A methionine on the target's last helix sat in the middle of this binding site, where both of the binder's contacting helices met it. The target was an S100/CaBP-9k-type calcium binding subdomain-containing protein from Acanthomorphata, possibly just one domain of it, and the binder was an 82-residue minibinder. All structures and binding changes here were computed predictions, not experimental observations.

Target sequence: MTMTDLETSMATIIAVFQKYSEREGDKHKLKKSELKDLLHDELPDLMAHVKDQAALDSLMESLDSDGDAECDFQEFMTFISMVTVCCHEFFEHEDE

Starting binder: SSPKRREARALMRMLLILRRMFRGAKAAGDKKAAKIAKGTIRLFYDASSSALEDFIKEVGEEDPDAKEAMKVMAQIEEVLAQ

The binder's first helix lay along the target from Met82 to the end of the chain. Its second helix covered a hydrophobic surface that included target Leu46, Leu63, Phe79 and Met82, and reached the loop carrying Lys51 and Asp52. Each trial was compared with the parent, meaning the best design up to that point.

Trial 1 combined L18F and A33L and came out level in the prediction, so the parent stayed. Binder Leu18 had touched target Cys86, and phenylalanine extended that contact to Met82 and Val83. Leu33 rested on target Met82, which alanine had only grazed, but binder Thr40 lost its contact there. The added bulk brought no net gain.

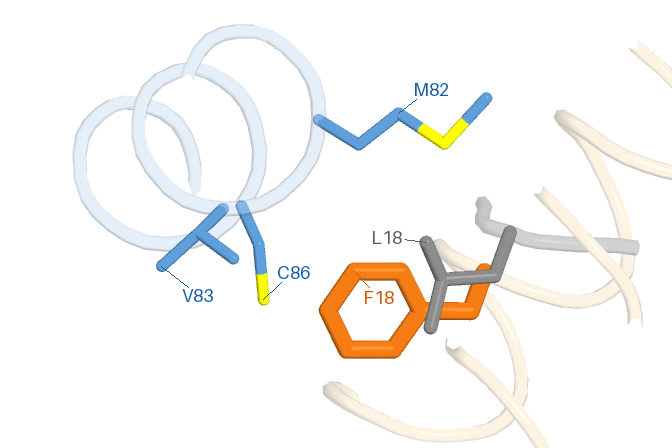
L18F beside target Met82, Val83 and Cys86, with the old side chain gray, the new one orange and target residues blue. Throughout, dashed lines are the polar contacts of just the one model drawn; the text follows the consensus of the predictions, so the two can differ.

Trial 2, I17V with A37L, was predicted to weaken binding. In the parent, Ile17 on the first helix lay against target Glu89, and Ala37 on the second against Met82. The variant could not be placed reliably, so crowding of Met82 by the larger leucine was only a possible explanation.

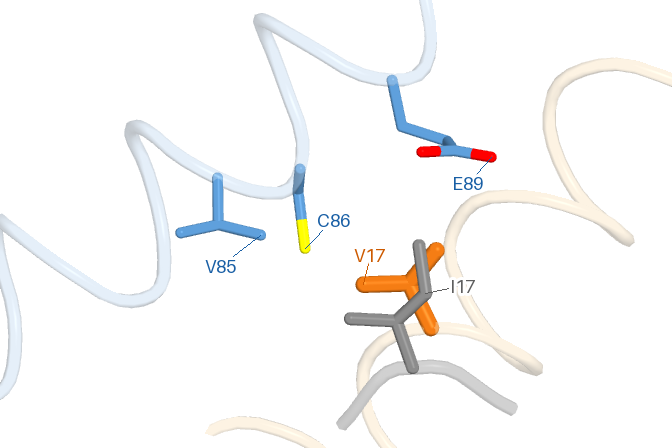
I17V near target Val85, Cys86 and Glu89.

In trial 3, M14I and A47N came out behind in the prediction. Binder Met14 had covered target Cys86 and Phe90, while Ala47 met His49. A branched isoleucine has less reach than methionine, and asparagine suits a helix less well than alanine. Either might have hurt, but there was no dependable structure to check.

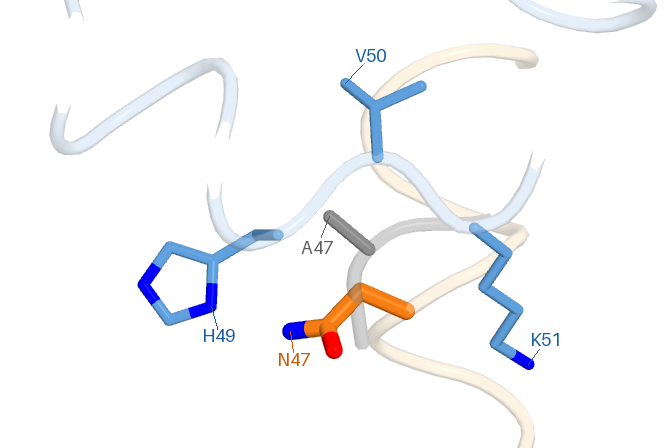
A47N beside target His49, Val50 and Lys51.

Trial 4 introduced R13H and R42Y, which left predicted binding about the same and were not kept. Binder His13 gave up arginine's salt bridge to target Glu89 and hydrogen-bonded to His93. Tyr42 stayed against target Ala55 and Ser58, added Ala54, and hydrogen-bonded to Asp52 instead of Ser58. These exchanges may have roughly cancelled.

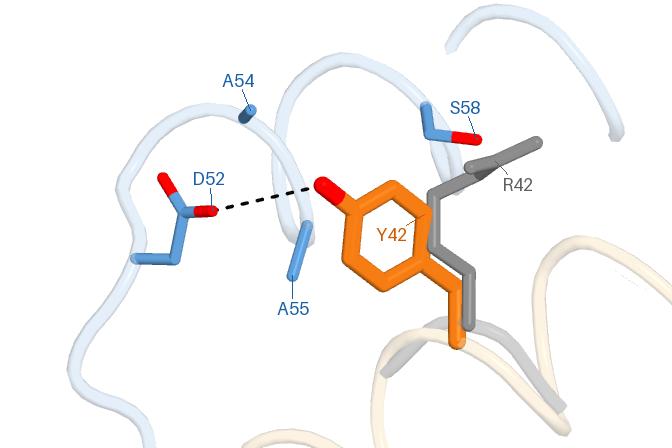
R42Y with target Asp52, Ala54, Ala55 and Ser58.

I17Y, A37L and T40D, tested in trial 5, were predicted to weaken binding greatly. Binder Thr40 had rested on target Phe79 and Met82, next to Ala37, and Ile17 on Glu89. No trustworthy complex emerged. Burying aspartate's charge against hydrophobic side chains was a plausible cost, though both other mutations added bulk that could also have interfered.

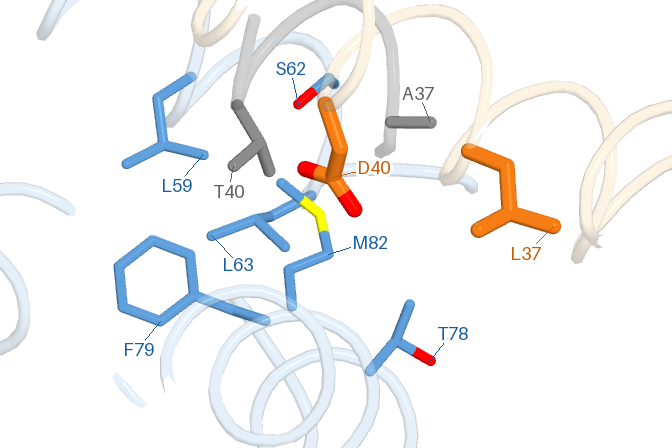
T40D and A37L among target Leu59, Leu63, Phe79 and Met82.

Trial 6 paired R6V with I36M and fell behind in the prediction. Binder Arg6 had hydrogen-bonded to the backbone of target Glu96, and Ile36 had nestled among Leu63, Glu75, Thr78, Phe79 and Met82. The new contacts were uncertain. Since the Arg6 bond also vanished in trials 1 and 4 without a net penalty, losing isoleucine's compact shape seemed the likelier cause.

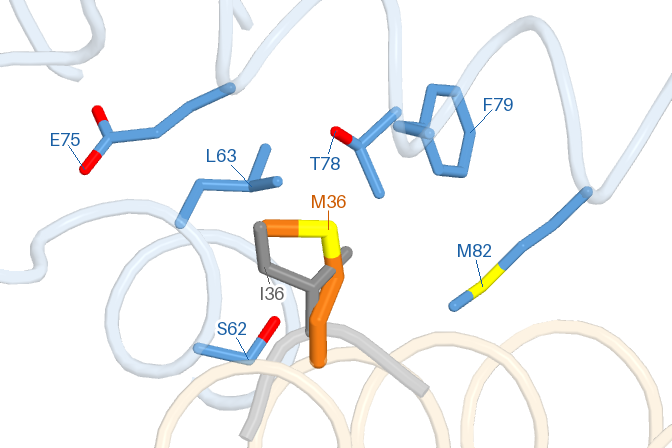
I36M among target Leu63, Glu75, Thr78, Phe79 and Met82.

For trial 7, K32H, K35R and D46M together were predicted to weaken binding. The binder's lysines had touched target Ser65 and Ser62, respectively, and its Asp46 had hydrogen-bonded to the backbone of target Lys51 and Asp52. Methionine cannot stand in for a carboxylate in such bonds, which may have mattered, although the variant's position was unresolved.

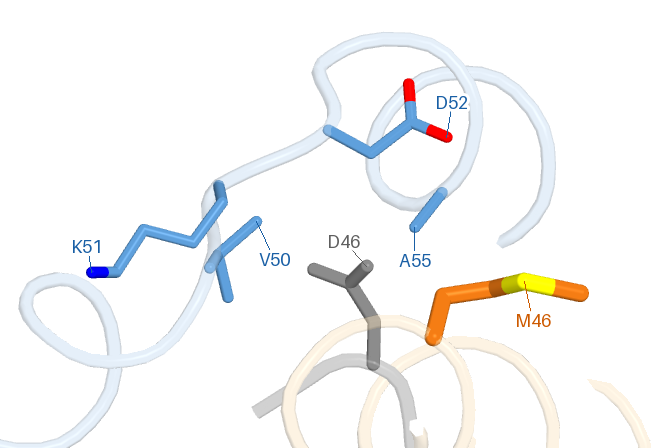
D46M near target Val50, Lys51, Asp52 and Ala55.

Trial 8, R42H with S50D, came out far ahead in the prediction and became the parent. On the second helix, His42 preserved arginine's contacts with target Ala55 and Ser58, including the hydrogen bond to the serine. Binder Ser50 had only brushed target Lys51, whereas aspartate lay against it and formed a salt bridge. That charge pair was the most obvious explanation, but neither mutation was tested alone. Elsewhere, binder Arg13 lost its salt bridge to target Glu89.

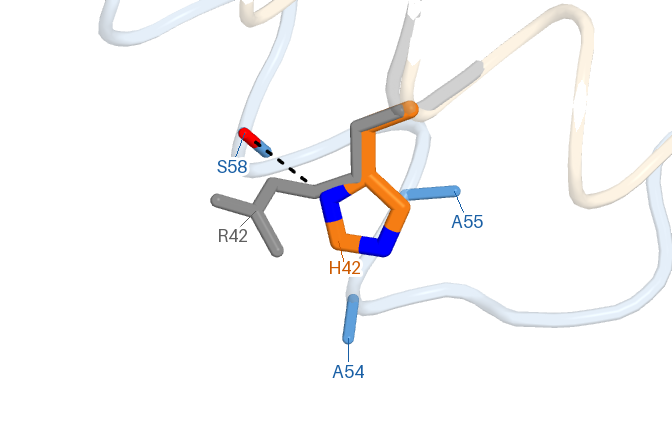
R42H beside target Ala54, Ala55 and Ser58.

In trial 9, I17L and D46Y were predicted to weaken binding sharply. Binder Ile17 had contacted target Glu89. Asp46, despite sitting near the like charge of target Asp52, had bonded to the loop backbone and paired with Lys51. The model gave no reliable arrangement, but a second setback involving Asp46 suggested that this loop favored a small acidic partner.

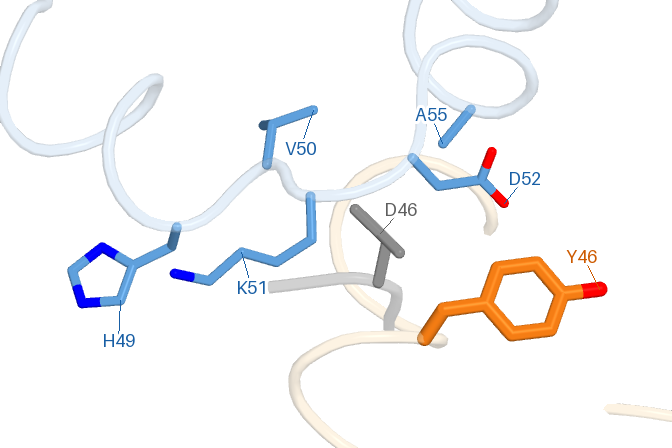
D46Y with target His49, Val50, Lys51, Asp52 and Ala55.

Trial 10 brought in A10S, R13N and D50H, and came out behind in the prediction. Binder Ser10 gained contact with target Phe90, and Asn13 hydrogen-bonded to Glu89, which arginine had scarcely reached in this parent. His50, however, lost the salt bridge to target Lys51, and that probably outweighed the first helix's new contacts.

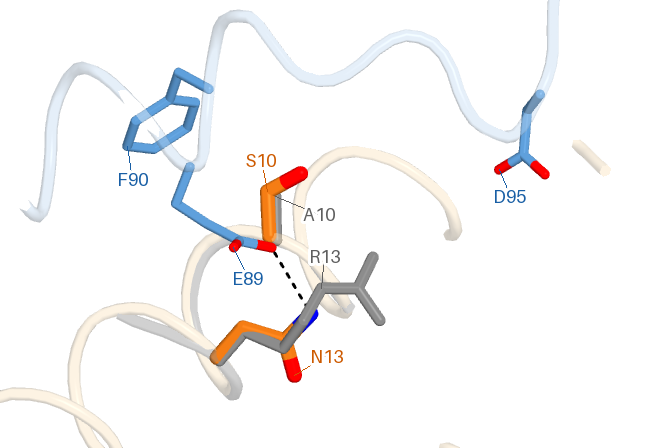
R13N and A10S near target Glu89, Phe90 and Asp95.

With K32N, A47L and D50W, trial 11 landed far behind in the prediction. Binder Asn32 loosened the contact with target Ser65. Leu47 reached beyond His49 to target Leu46 and Val50, while binder Leu43 lost contact with Leu46 and Leu56. Trp50 found no stable partner in place of the Lys51 salt bridge. Both the missing charge and the disturbed packing could have contributed.

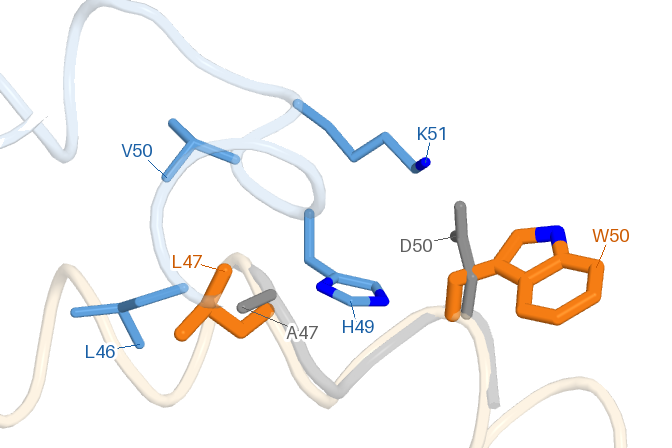
A47L and D50W beside target Leu46, His49, Val50 and Lys51.

Trial 12 combined M14R and A33T, which were predicted to strengthen binding and were carried forward. Binder Arg14 kept methionine's contact with target Cys86 but not Phe90, and Thr33, like alanine, only skimmed Met82. Along the second helix, Leu43 exchanged target Leu56 for Ala55, Ala47 gained Val50, and Lys35 lost a hydrogen bond to the Asp64 backbone. These shifts did not clearly explain the gain.

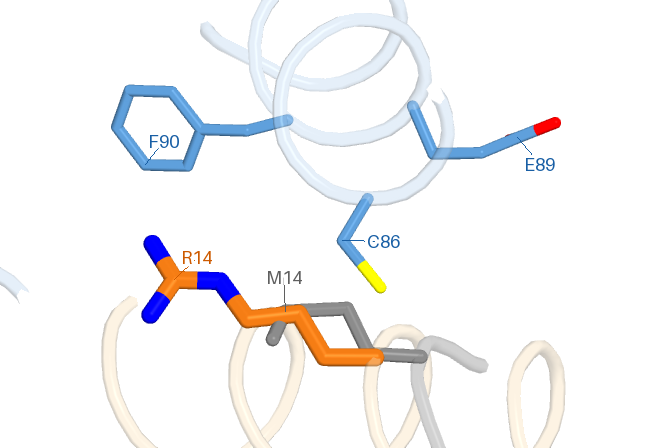
M14R near target Cys86, Glu89 and Phe90.

S1V and H42F, in trial 13, made no clear difference to predicted binding, and the parent stood. Binder position 1 had no lasting target contact in either form. Phe42 lost the hydrogen bond to target Ser58 but lay across Ala54, Ala55 and Ser58. As with tyrosine earlier, a ring against these small residues seemed an adequate substitute.

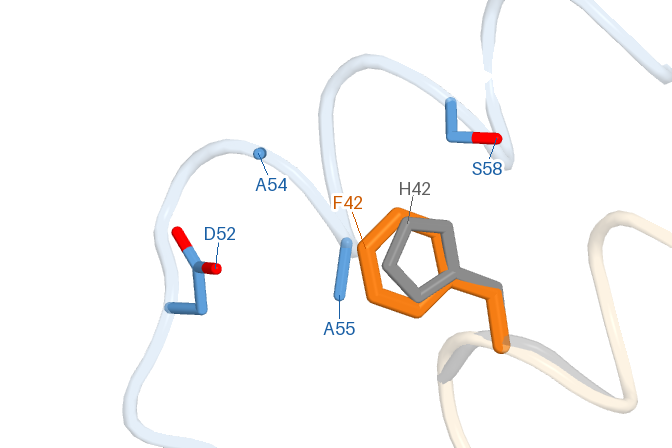
H42F with target Asp52, Ala54, Ala55 and Ser58.

Trial 14, R14A with A47S, was predicted to weaken binding. Binder Ala14 still touched target Cys86, while Ser47 kept His49 but lost Val50. The first helix picked up contacts with target Met82, Val85 and Phe90, yet binder Phe44 parted from Val83. Looser packing along the second helix may have been the cost, though the shorter side chain at 14 could not be excluded.

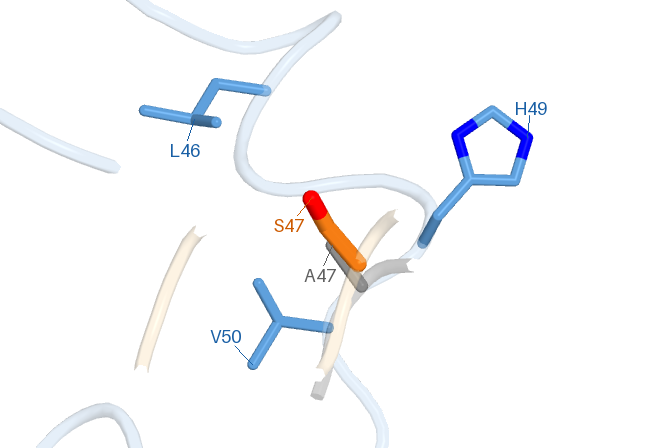
A47S beside target Leu46, His49 and Val50.

In trial 15, R9K, K32R and F44I came out behind in the prediction. Binder position 9 lost only a glancing contact with target Glu96, and Arg32 gained a salt bridge to Glu75. Phe44 had spanned target Leu46, Val83 and Cys86, but isoleucine reached only Leu46. A new charge pair at the edge apparently could not make up for the ring.

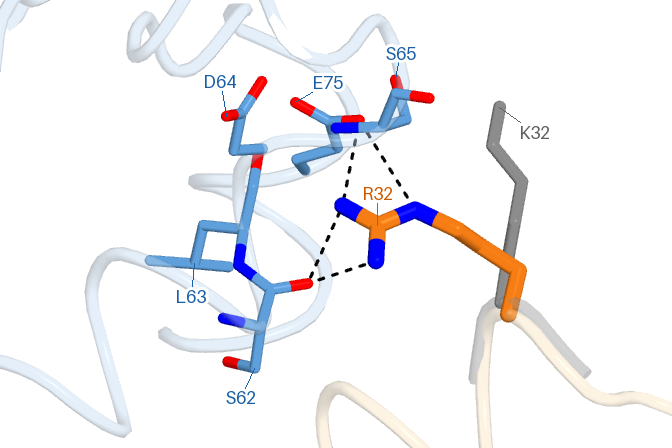
K32R near target Ser62, Asp64, Ser65 and Glu75.

Trial 16 paired H42D with F44A and was predicted to weaken binding greatly. Binder Asp42 retained histidine's contacts with target Ala55 and Ser58, hydrogen bond included, whereas Ala44 kept none of phenylalanine's. The larger setback than with isoleucine fitted a need for hydrophobic bulk at 44, although the new negative charge at 42 might have added to it.

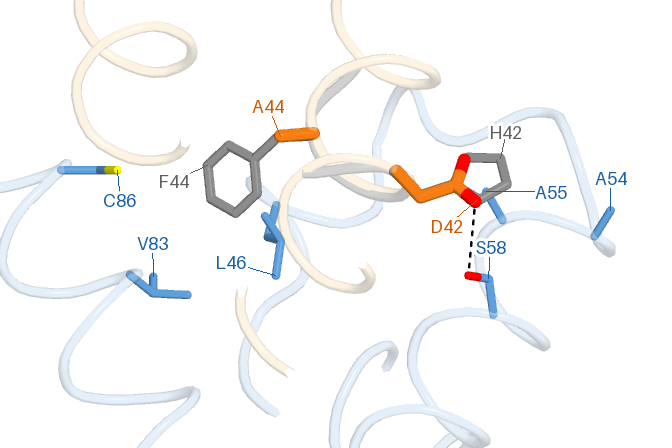
H42D and F44A with target Leu46, Ala55, Ser58, Val83 and Cys86.

I36L and L43F put trial 17 far behind in the prediction. Binder Ile36 had occupied the patch around target Leu63 and Phe79, and Leu43 had met Leu46, Val50 and Ala55. The variant's binding geometry remained uncertain. Both replacements were hydrophobic, so shape presumably mattered at one or both sites.

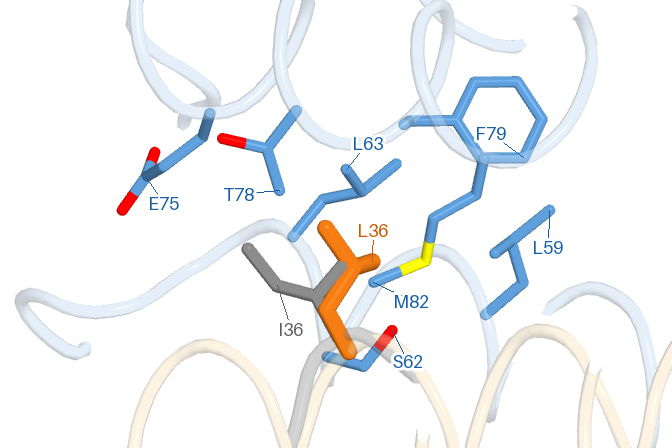
I36L among target Leu59, Leu63, Thr78, Phe79 and Met82.

Trial 18 introduced A10G, R14M and I17A, which were predicted to strengthen binding and were kept. Binder Gly10 largely let go of target Phe90, which Glu7 and Leu11 now contacted. Met14 stayed on target Cys86 and Ala17 on Glu89, while Arg13 gained a hydrogen bond to the Glu89 backbone and Ala47 lost Val50. Smaller side chains may have let the first helix settle differently, but no single mutation could be credited.

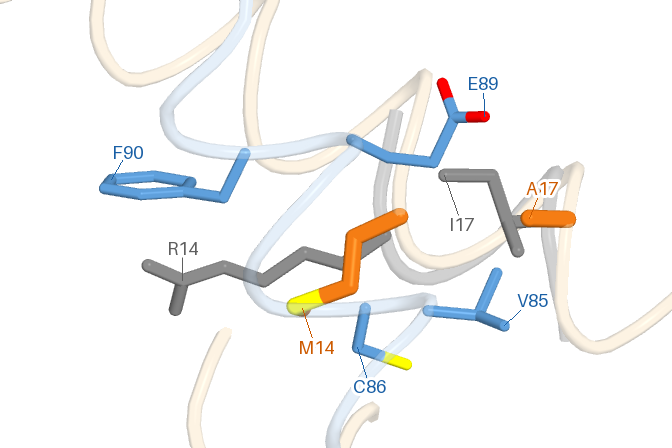
I17A and R14M beside target Val85, Cys86, Glu89 and Phe90.

The trial 18 design was the best overall, far ahead of the start in the prediction and with a confidently modelled interface. It carried A10G, I17A, A33T, R42H and S50D, with position 14 back at methionine.

Final binder: SSPKRREARGLMRMLLALRRMFRGAKAAGDKKTAKIAKGTIHLFYDASSDALEDFIKEVGEEDPDAKEAMKVMAQIEEVLAQ

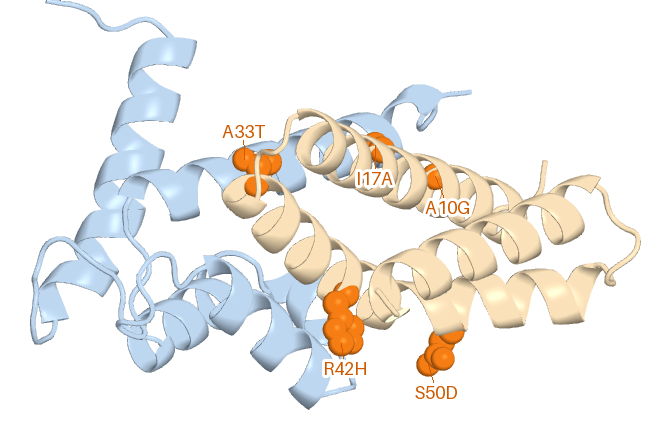
The final complex, with the target pale blue, the binder pale orange and side chains that differ from the start as orange spheres.

For this target, the predictions favored a closely fitted, largely hydrophobic face on the binder's second helix. Ile36, a small Ala37 and an uncharged Thr40 gathered around target Met82, Leu43 lay near target Val50, and the ring of Phe44 bridged target Leu46, Val83 and Cys86. Beside that face, they favored aspartates at binder positions 46 and 50 to engage target Lys51 and its loop, with alanine at 47. Position 42 was more permissive, accepting histidine, phenylalanine or tyrosine.

On the first helix, the preferred design placed Met14 and Leu18 on target Cys86 and Met21 on Met82 and Val85, with small residues at 10 and 17. Arginine at 14 also appeared in a favored variant. The predictions argued against replacing either aspartate, shrinking Phe44, reshaping Ile36, enlarging positions 37, 43 or 47, or putting an acid at 40, though each of those changes came with others. Extra contacts elsewhere did not rescue predicted binding when Phe44 or the Asp50 salt bridge was lost.